The starting design was a 63-residue minibinder modelled against a YCII-related domain-containing protein from Exiguobacterium.

Target sequence: MMFLVTGYFNADKMNEKTDLEIDQIMATCEPYLQELYASEQVLMDMGLEASMKQLKRESHQISITDGPVTESKEVMGSAFVIEALDMEDAVRIASIHPTTQVPEAEALGWRLEIRPVHYYRERE

Starting binder: MNILDQAPNASLEDKIKLRMYYQYATTLRDMARHTGDEGEAARLREKAQRYLDKAMKIVDEAN

Backbone model:
Amino acid sequence: MMFLVTGYFNADKMNEKTDLEIDQIMATCEPYLQELYASEQVLMDMGLEASMKQLKRESHQISITDGPVTESKEVMGSAFVIEALDMEDAVRIASIHPTTQVPEAEALGWRLEIRPVHYYRERE
Amino acid sequence: MNILDQAPNASLEDKIKLRMYYQYATTLRDMARHTGDEGEAARLREKAQRYLDKAMKIVDEAN
């Protein structure tokens, strides 16, 4: 089965850290990301830029706005697709991710969401 | 554009650093675009540039 995992962080909390602190946090993350990839269960991994557009229908028209990164403080920074036996296996694989392994993650507002994929279509 | 395509021969370790540095830099730039305080915006852009420079150093050294 396929599962979409989305990762979030708090931009203000990340900015509160010194360059040394950020570099140390990144160094702590690295081996967990290597382990996650070594599982061979990650089908696709995407790092996301913070810049975004929101599109919706409003008052019979298309409304286009920039995303409220500073407003919510929460940013979707990653999305990856895993192949797993079930949700429990998906949780086990996603738990390798630095979000659940790095001590600093709580203060930085890091979290993951896991959703089962019930259909997908690829261009071909 | 996929940032990892700028350093296709980089090690896995360096590709992971590259993606983390680049993502942090773009986050700081976006915060700078949305703050109304020009002093804070300038500080955020300067910090973002330091992490973009770290990312580009990996790209340059891999090529």

All structures and binding changes here came from a computer model's assessment of each interface, not from measurement.

The binder's first helix supplied most contacts. Its I16 lay against target E30, L33, Q34 and Y37, while its M20, Y21 and Y24 gathered around target M26. From the second helix, K47, R50, Y51 and K54 faced the target's K17 to D23 stretch. Each variant carried binder replacements made in the parent sequence, meaning the best design up to that point.

## Variant 1: R50N

R50N was evaluated for its effect on binding, and the prediction was neutral. Asparagine gave up a salt bridge to target D19 and only grazed that residue, suggesting that this charge pair was dispensable. The parent sequence was kept.

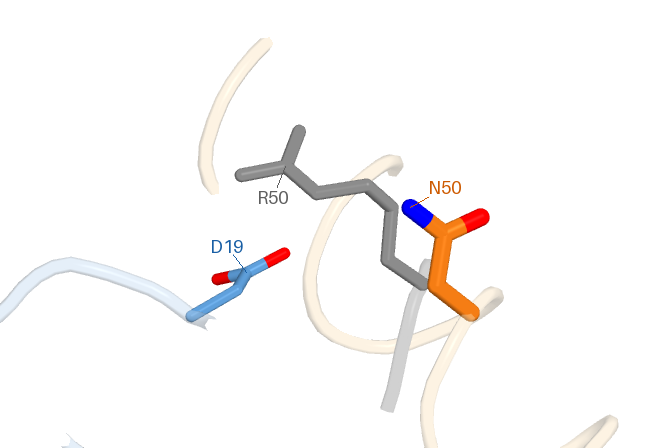
R50N beside target D19, with the old side chain gray, the new one orange and target residues blue. Dashes in these pictures mark polar contacts in a single prediction; the text counts only contacts that most of the models share.

## Variant 2: K17I and E40F

The short version for K17I with E40F: much worse predicted binding. Binder K17 and E40 had only brushed target E30 and N15, respectively, yet the variant could not be placed reliably. Such light contacts did not explain the loss, and the pair was discarded.

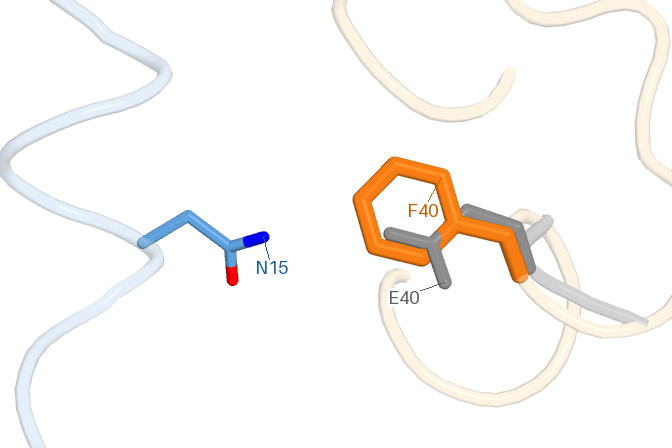
E40F near target N15, with the variant overlaid on the parent's pose.

## Variant 3: D30E

Within the binder, D30E left predicted affinity about the same and was not adopted. The longer first-helix side chain kept its charge and its contact with target A50, and also reached S51. Elsewhere, contacts were both gained and lost.

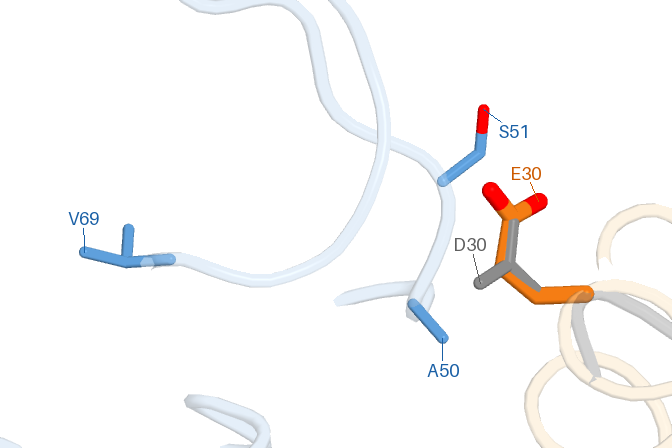
D30E with target A50, S51 and V69.

## Variant 4: I16V

When I16V was assessed, the computed verdict was neutral. Valine lost target Q34 but still met E30, L33 and Y37, and binder M20 picked up contacts on the same patch, perhaps compensating. Isoleucine stayed.

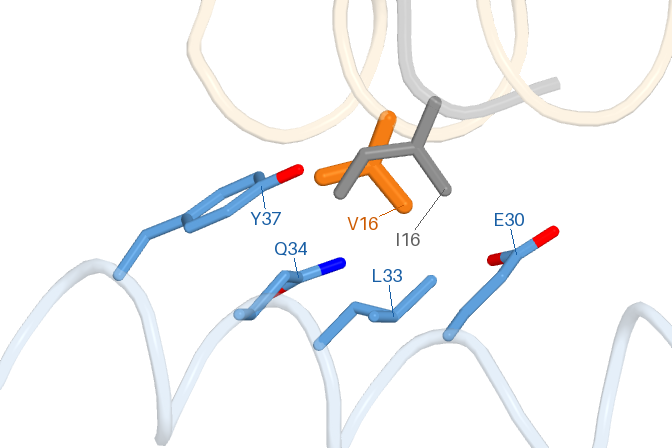
I16V with target E30, L33, Q34 and Y37.

## Variant 5: R19A

In brief, R19A was predicted to bind better. The first-helix arginine had made a hydrogen bond to target Y37 and a salt bridge to D45, whereas alanine made no lasting contact. Contacts alone did not explain the gain; possibly, immobilizing arginine and stripping its water cost more than those bonds repaid. R19A entered the parent sequence.

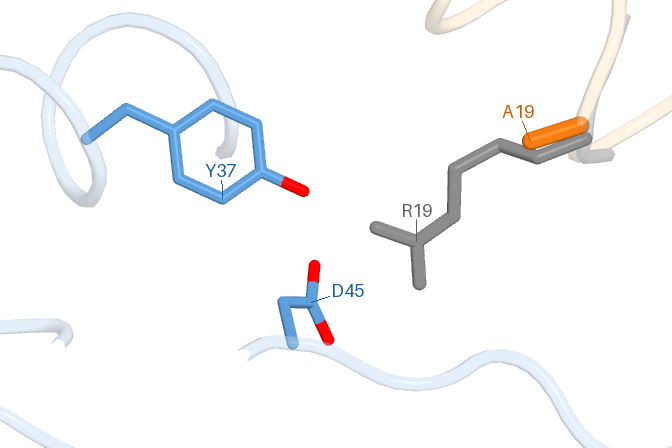
R19A with target Y37 and D45.

## Variant 6: T26A

T26A did not appreciably alter modelled affinity. Both side chains rested against target E49, so threonine's hydroxyl and branch appeared unnecessary. The replacement was not carried forward.

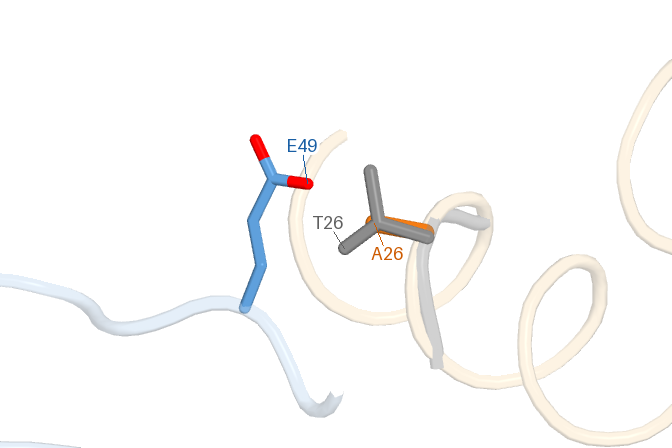
T26A beside target E49.

## Variant 7: L12K and E40W

L12K and E40W were evaluated together, and the prediction was strongly unfavorable. Binder L12 had leaned on target Y37 and binder E40 had skimmed target N15, but now no dependable binding arrangement emerged. Either the new charge or the bulky ring could have been responsible, and neither was kept.

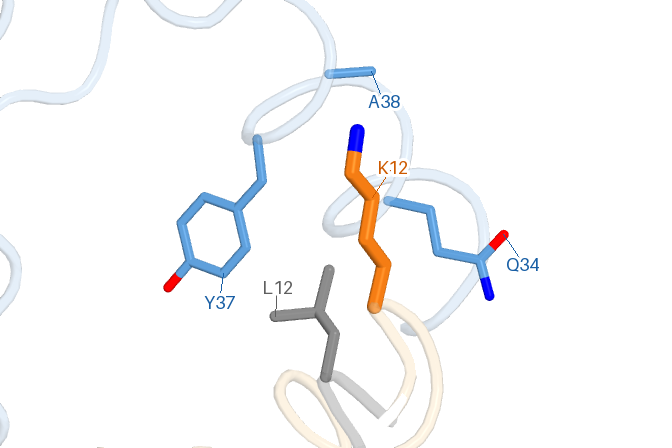
L12K with target Q34, Y37 and A38.

## Variant 8: Y21L and T26E

For Y21L with T26E, the short answer was weaker predicted binding. Leucine preserved the contact with target M26, but glutamate put a negative charge beside target E49. Repulsion was a plausible cause, consistent with the tolerance for uncharged alanine there, although losing the tyrosine ring may also have mattered. The pair was dropped.

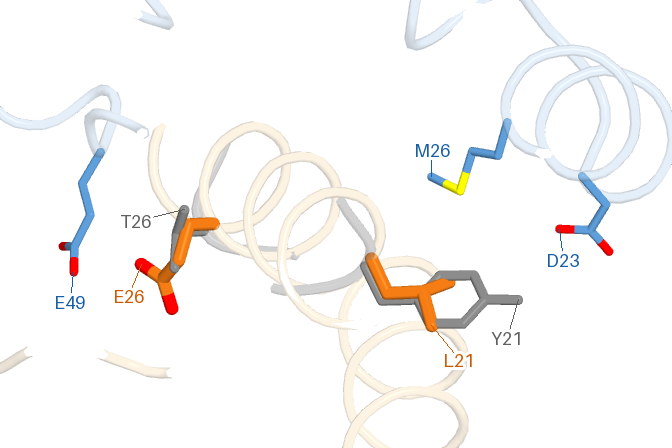
T26E and Y21L with target D23, M26 and E49.

## Variant 9: K47R and Y51W

Together, K47R and Y51W increased predicted affinity, and both joined the parent sequence. Arginine kept lysine's hydrogen bond to the target's K17 backbone, adding hydrogen bonds to N15 and a salt bridge to D19. Tryptophan lost tyrosine's hydrogen bond to target D23, but bonded to D19 and extended the packing to M26. Either the charge pairing or the broader ring could have helped.

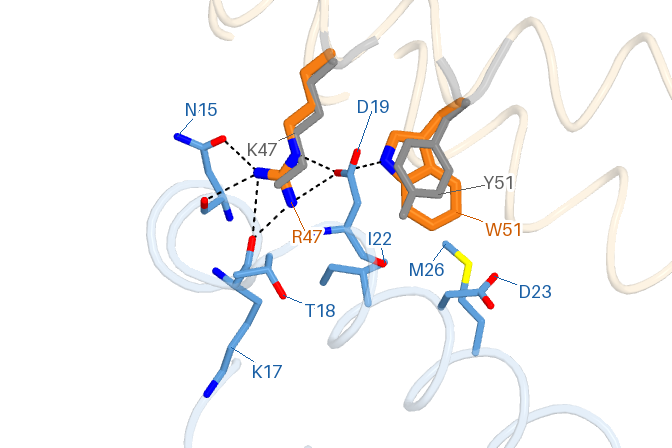
Y51W and K47R with target N15, K17, D19, I22, D23 and M26.

## Variant 10: L12E

The computed call on L12E was neutral, and leucine remained. Glutamate lost the contact with target Y37 and found no stable substitute, which suggested that this end of the first helix contributed little.

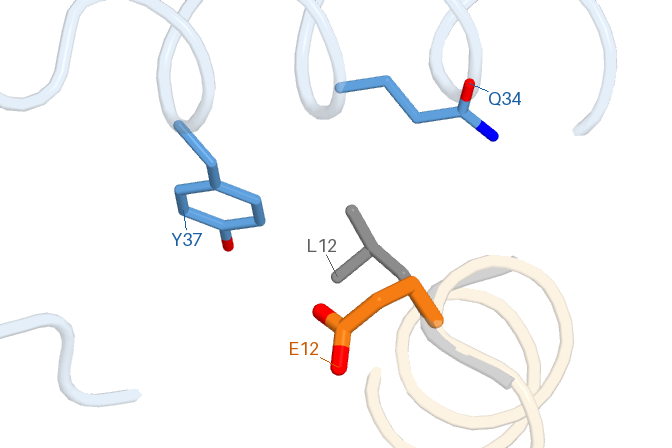
L12E with target Q34 and Y37.

## Variant 11: R47K

The short version for R47K: no expected change in binding. Lysine retained the hydrogen bonds to target N15 and K17 but lost the salt bridge to D19. Since this reversal left binder W51 in place, it pointed to tryptophan as the main source of the earlier gain. The parent sequence kept arginine.

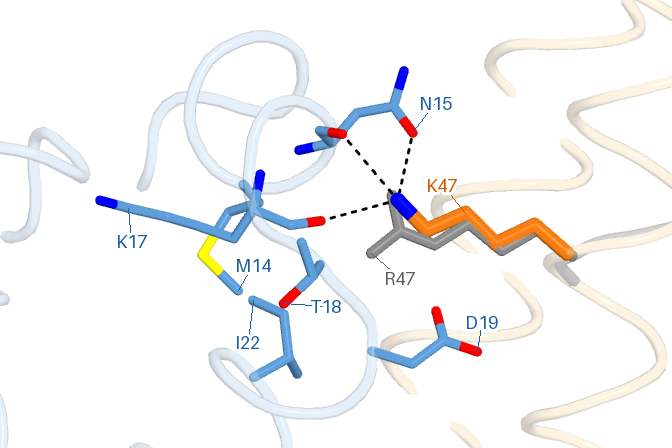
R47K with target N15, K17 and D19.

## Variant 12: D30I and W51F

Combining D30I and W51F lowered expected affinity, so neither was retained. Isoleucine reached beyond target A50 to S51 and V69. Phenylalanine, smaller than tryptophan and lacking its donor group, lost the hydrogen bond to target D19 and the packing against D23 and M26. The two effects could not be separated.

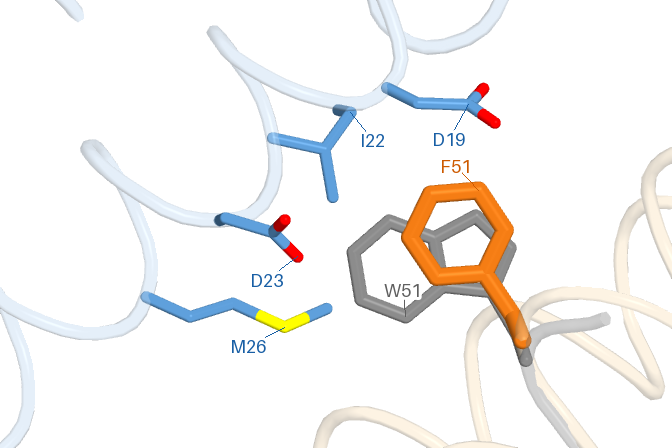
W51F with target D19, I22, D23 and M26.

## Variant 13: L12Y

L12Y was examined for its effect on binding, and the prediction was unfavorable. Tyrosine touched target Q34 as well as Y37, but binder I16 lost target E30 and Q34. The larger ring may have disturbed neighboring packing, and it was set aside.

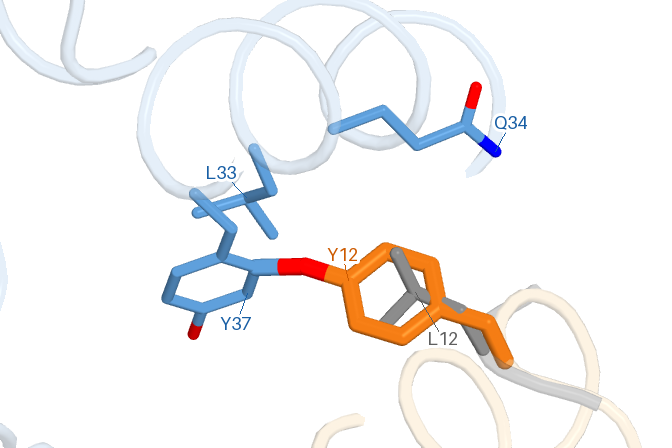
L12Y with target L33, Q34 and Y37.

## Variant 14: Y24L

Put briefly, Y24L was expected to weaken binding. Leucine still met target M14, I22 and M26 but lost the hydrogen bond to the M14 backbone, while binder W51 lost its bond to target D19. Either the ring or the hydroxyl might have been missed. The parent sequence stood.

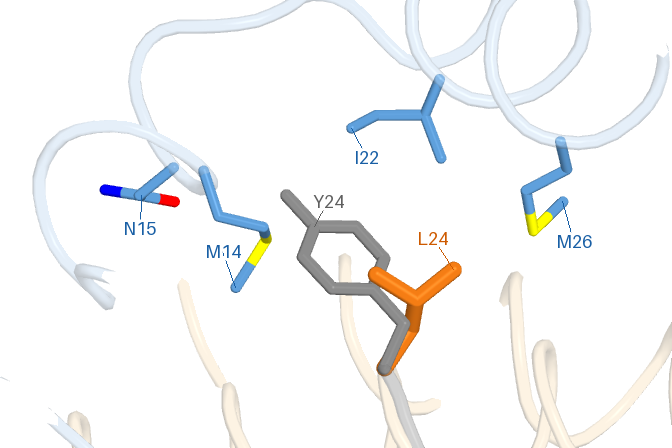
Y24L with target M14, N15, I22 and M26.

## Variant 15: Y21R and W51Y

Y21R with W51Y left modelled affinity essentially unchanged and was not adopted. Arginine stayed against target M26 and added a salt bridge to E30. Tyrosine kept much of tryptophan's packing and hydrogen-bonded to target D23 and the D19 backbone. The new salt bridge may have offset a cost of losing tryptophan.

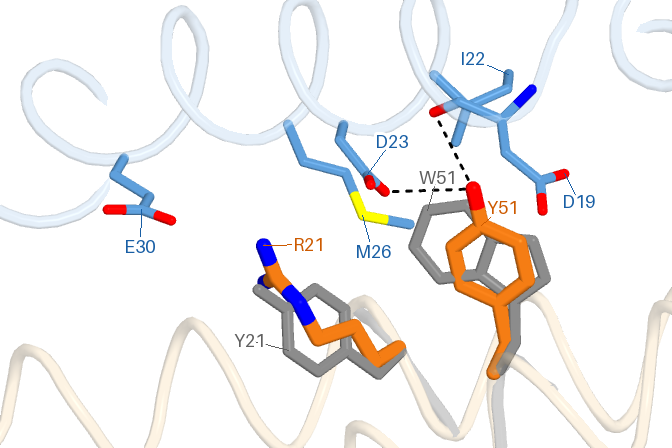
W51Y and Y21R with target D19, I22, D23, M26 and E30.

## Variant 16: D30L

On evaluation, D30L drew a strongly unfavorable prediction and was discarded. Leucine kept target A50 and added P68, while binder I16 lost target E30, changes that hardly explained so large a drop. With glutamate tolerated and isoleucine part of a losing pair, position 30 appeared to prefer an acidic side chain to a hydrophobic one.

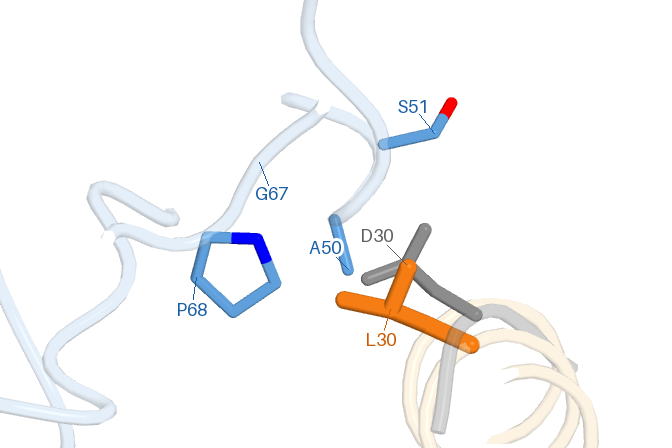
D30L with target A50, S51, G67 and P68.

## Variant 17: Y24F

The upshot for Y24F was better predicted binding, and it entered the parent sequence. Phenylalanine gave up the hydrogen bond to the target's M14 backbone but stayed against M14, I22 and M26. Leucine had lost the same bond and fared worse, so this nonpolar patch seemed to reward the aromatic ring. The hydroxyl may have cost more to bury than its bond returned.

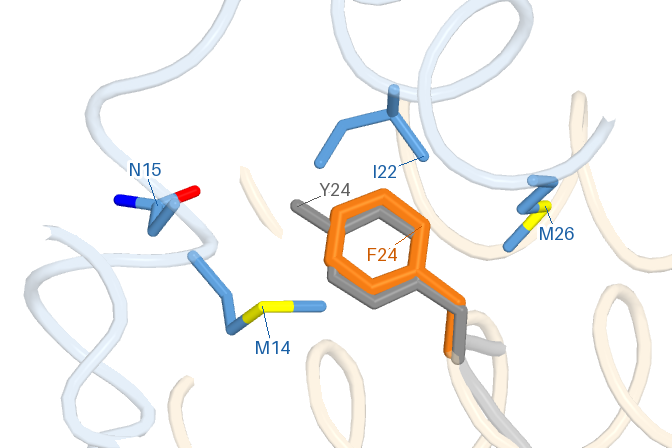
Y24F with target M14, N15, I22 and M26.

## Variant 18: K17Y and R47F

Within the binder, K17Y with R47F sharply decreased predicted affinity, and the parent sequence was kept. Binder K17 had scarcely reached target E30, whereas R47 had made polar bonds to target N15, K17 and D19 that a phenylalanine side chain cannot form. Their loss was a plausible cause, but the model gave no trustworthy placement, and neither replacement was tested alone.

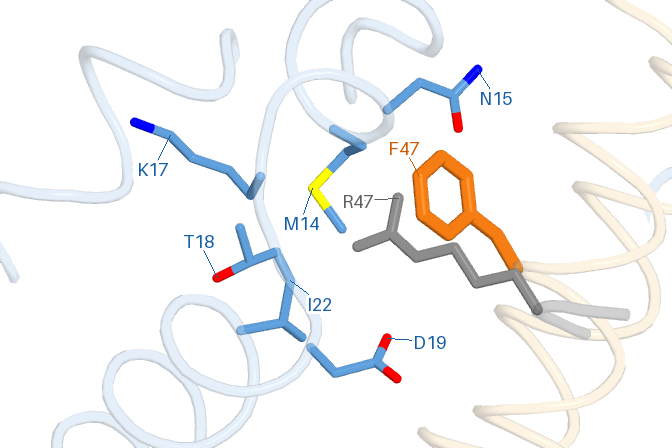
R47F with target N15, K17 and D19.

## The final design and the target's preferences

The best design carried R19A, Y24F, K47R and Y51W. It was predicted to bind far better than the start, with a confidently modelled interface.

Final binder: MNILDQAPNASLEDKIKLAMYYQFATTLRDMARHTGDEGEAARLRERAQRWLDKAMKIVDEAN

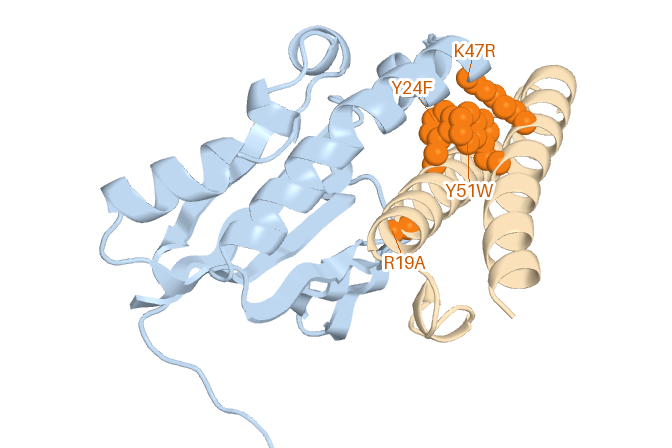
The final complex, with the target pale blue, the binder pale orange and the replaced side chains as orange spheres.

The predictions favored an aromatic center, with binder F24 against target M14, I22 and M26, and binder W51 sharing that patch while donating a hydrogen bond to target D19. Around it, binder position 47 suited arginine or lysine, reaching target N15 and K17, and position 16 suited isoleucine or valine against target L33 and Y37. Binder Y22, Q23 and K54 supplied further polar bonds but were never varied.

At binder position 19, the predictions preferred alanine to arginine despite the lost bonds, and at position 30 they favored keeping an acid. They disfavored tyrosine at position 12 and leucine at 24 or 30. Paired replacements also argued, less directly, against an acid facing target E49 and against exchanging the binder's charged K17, E40 or R47 for large hydrophobic side chains.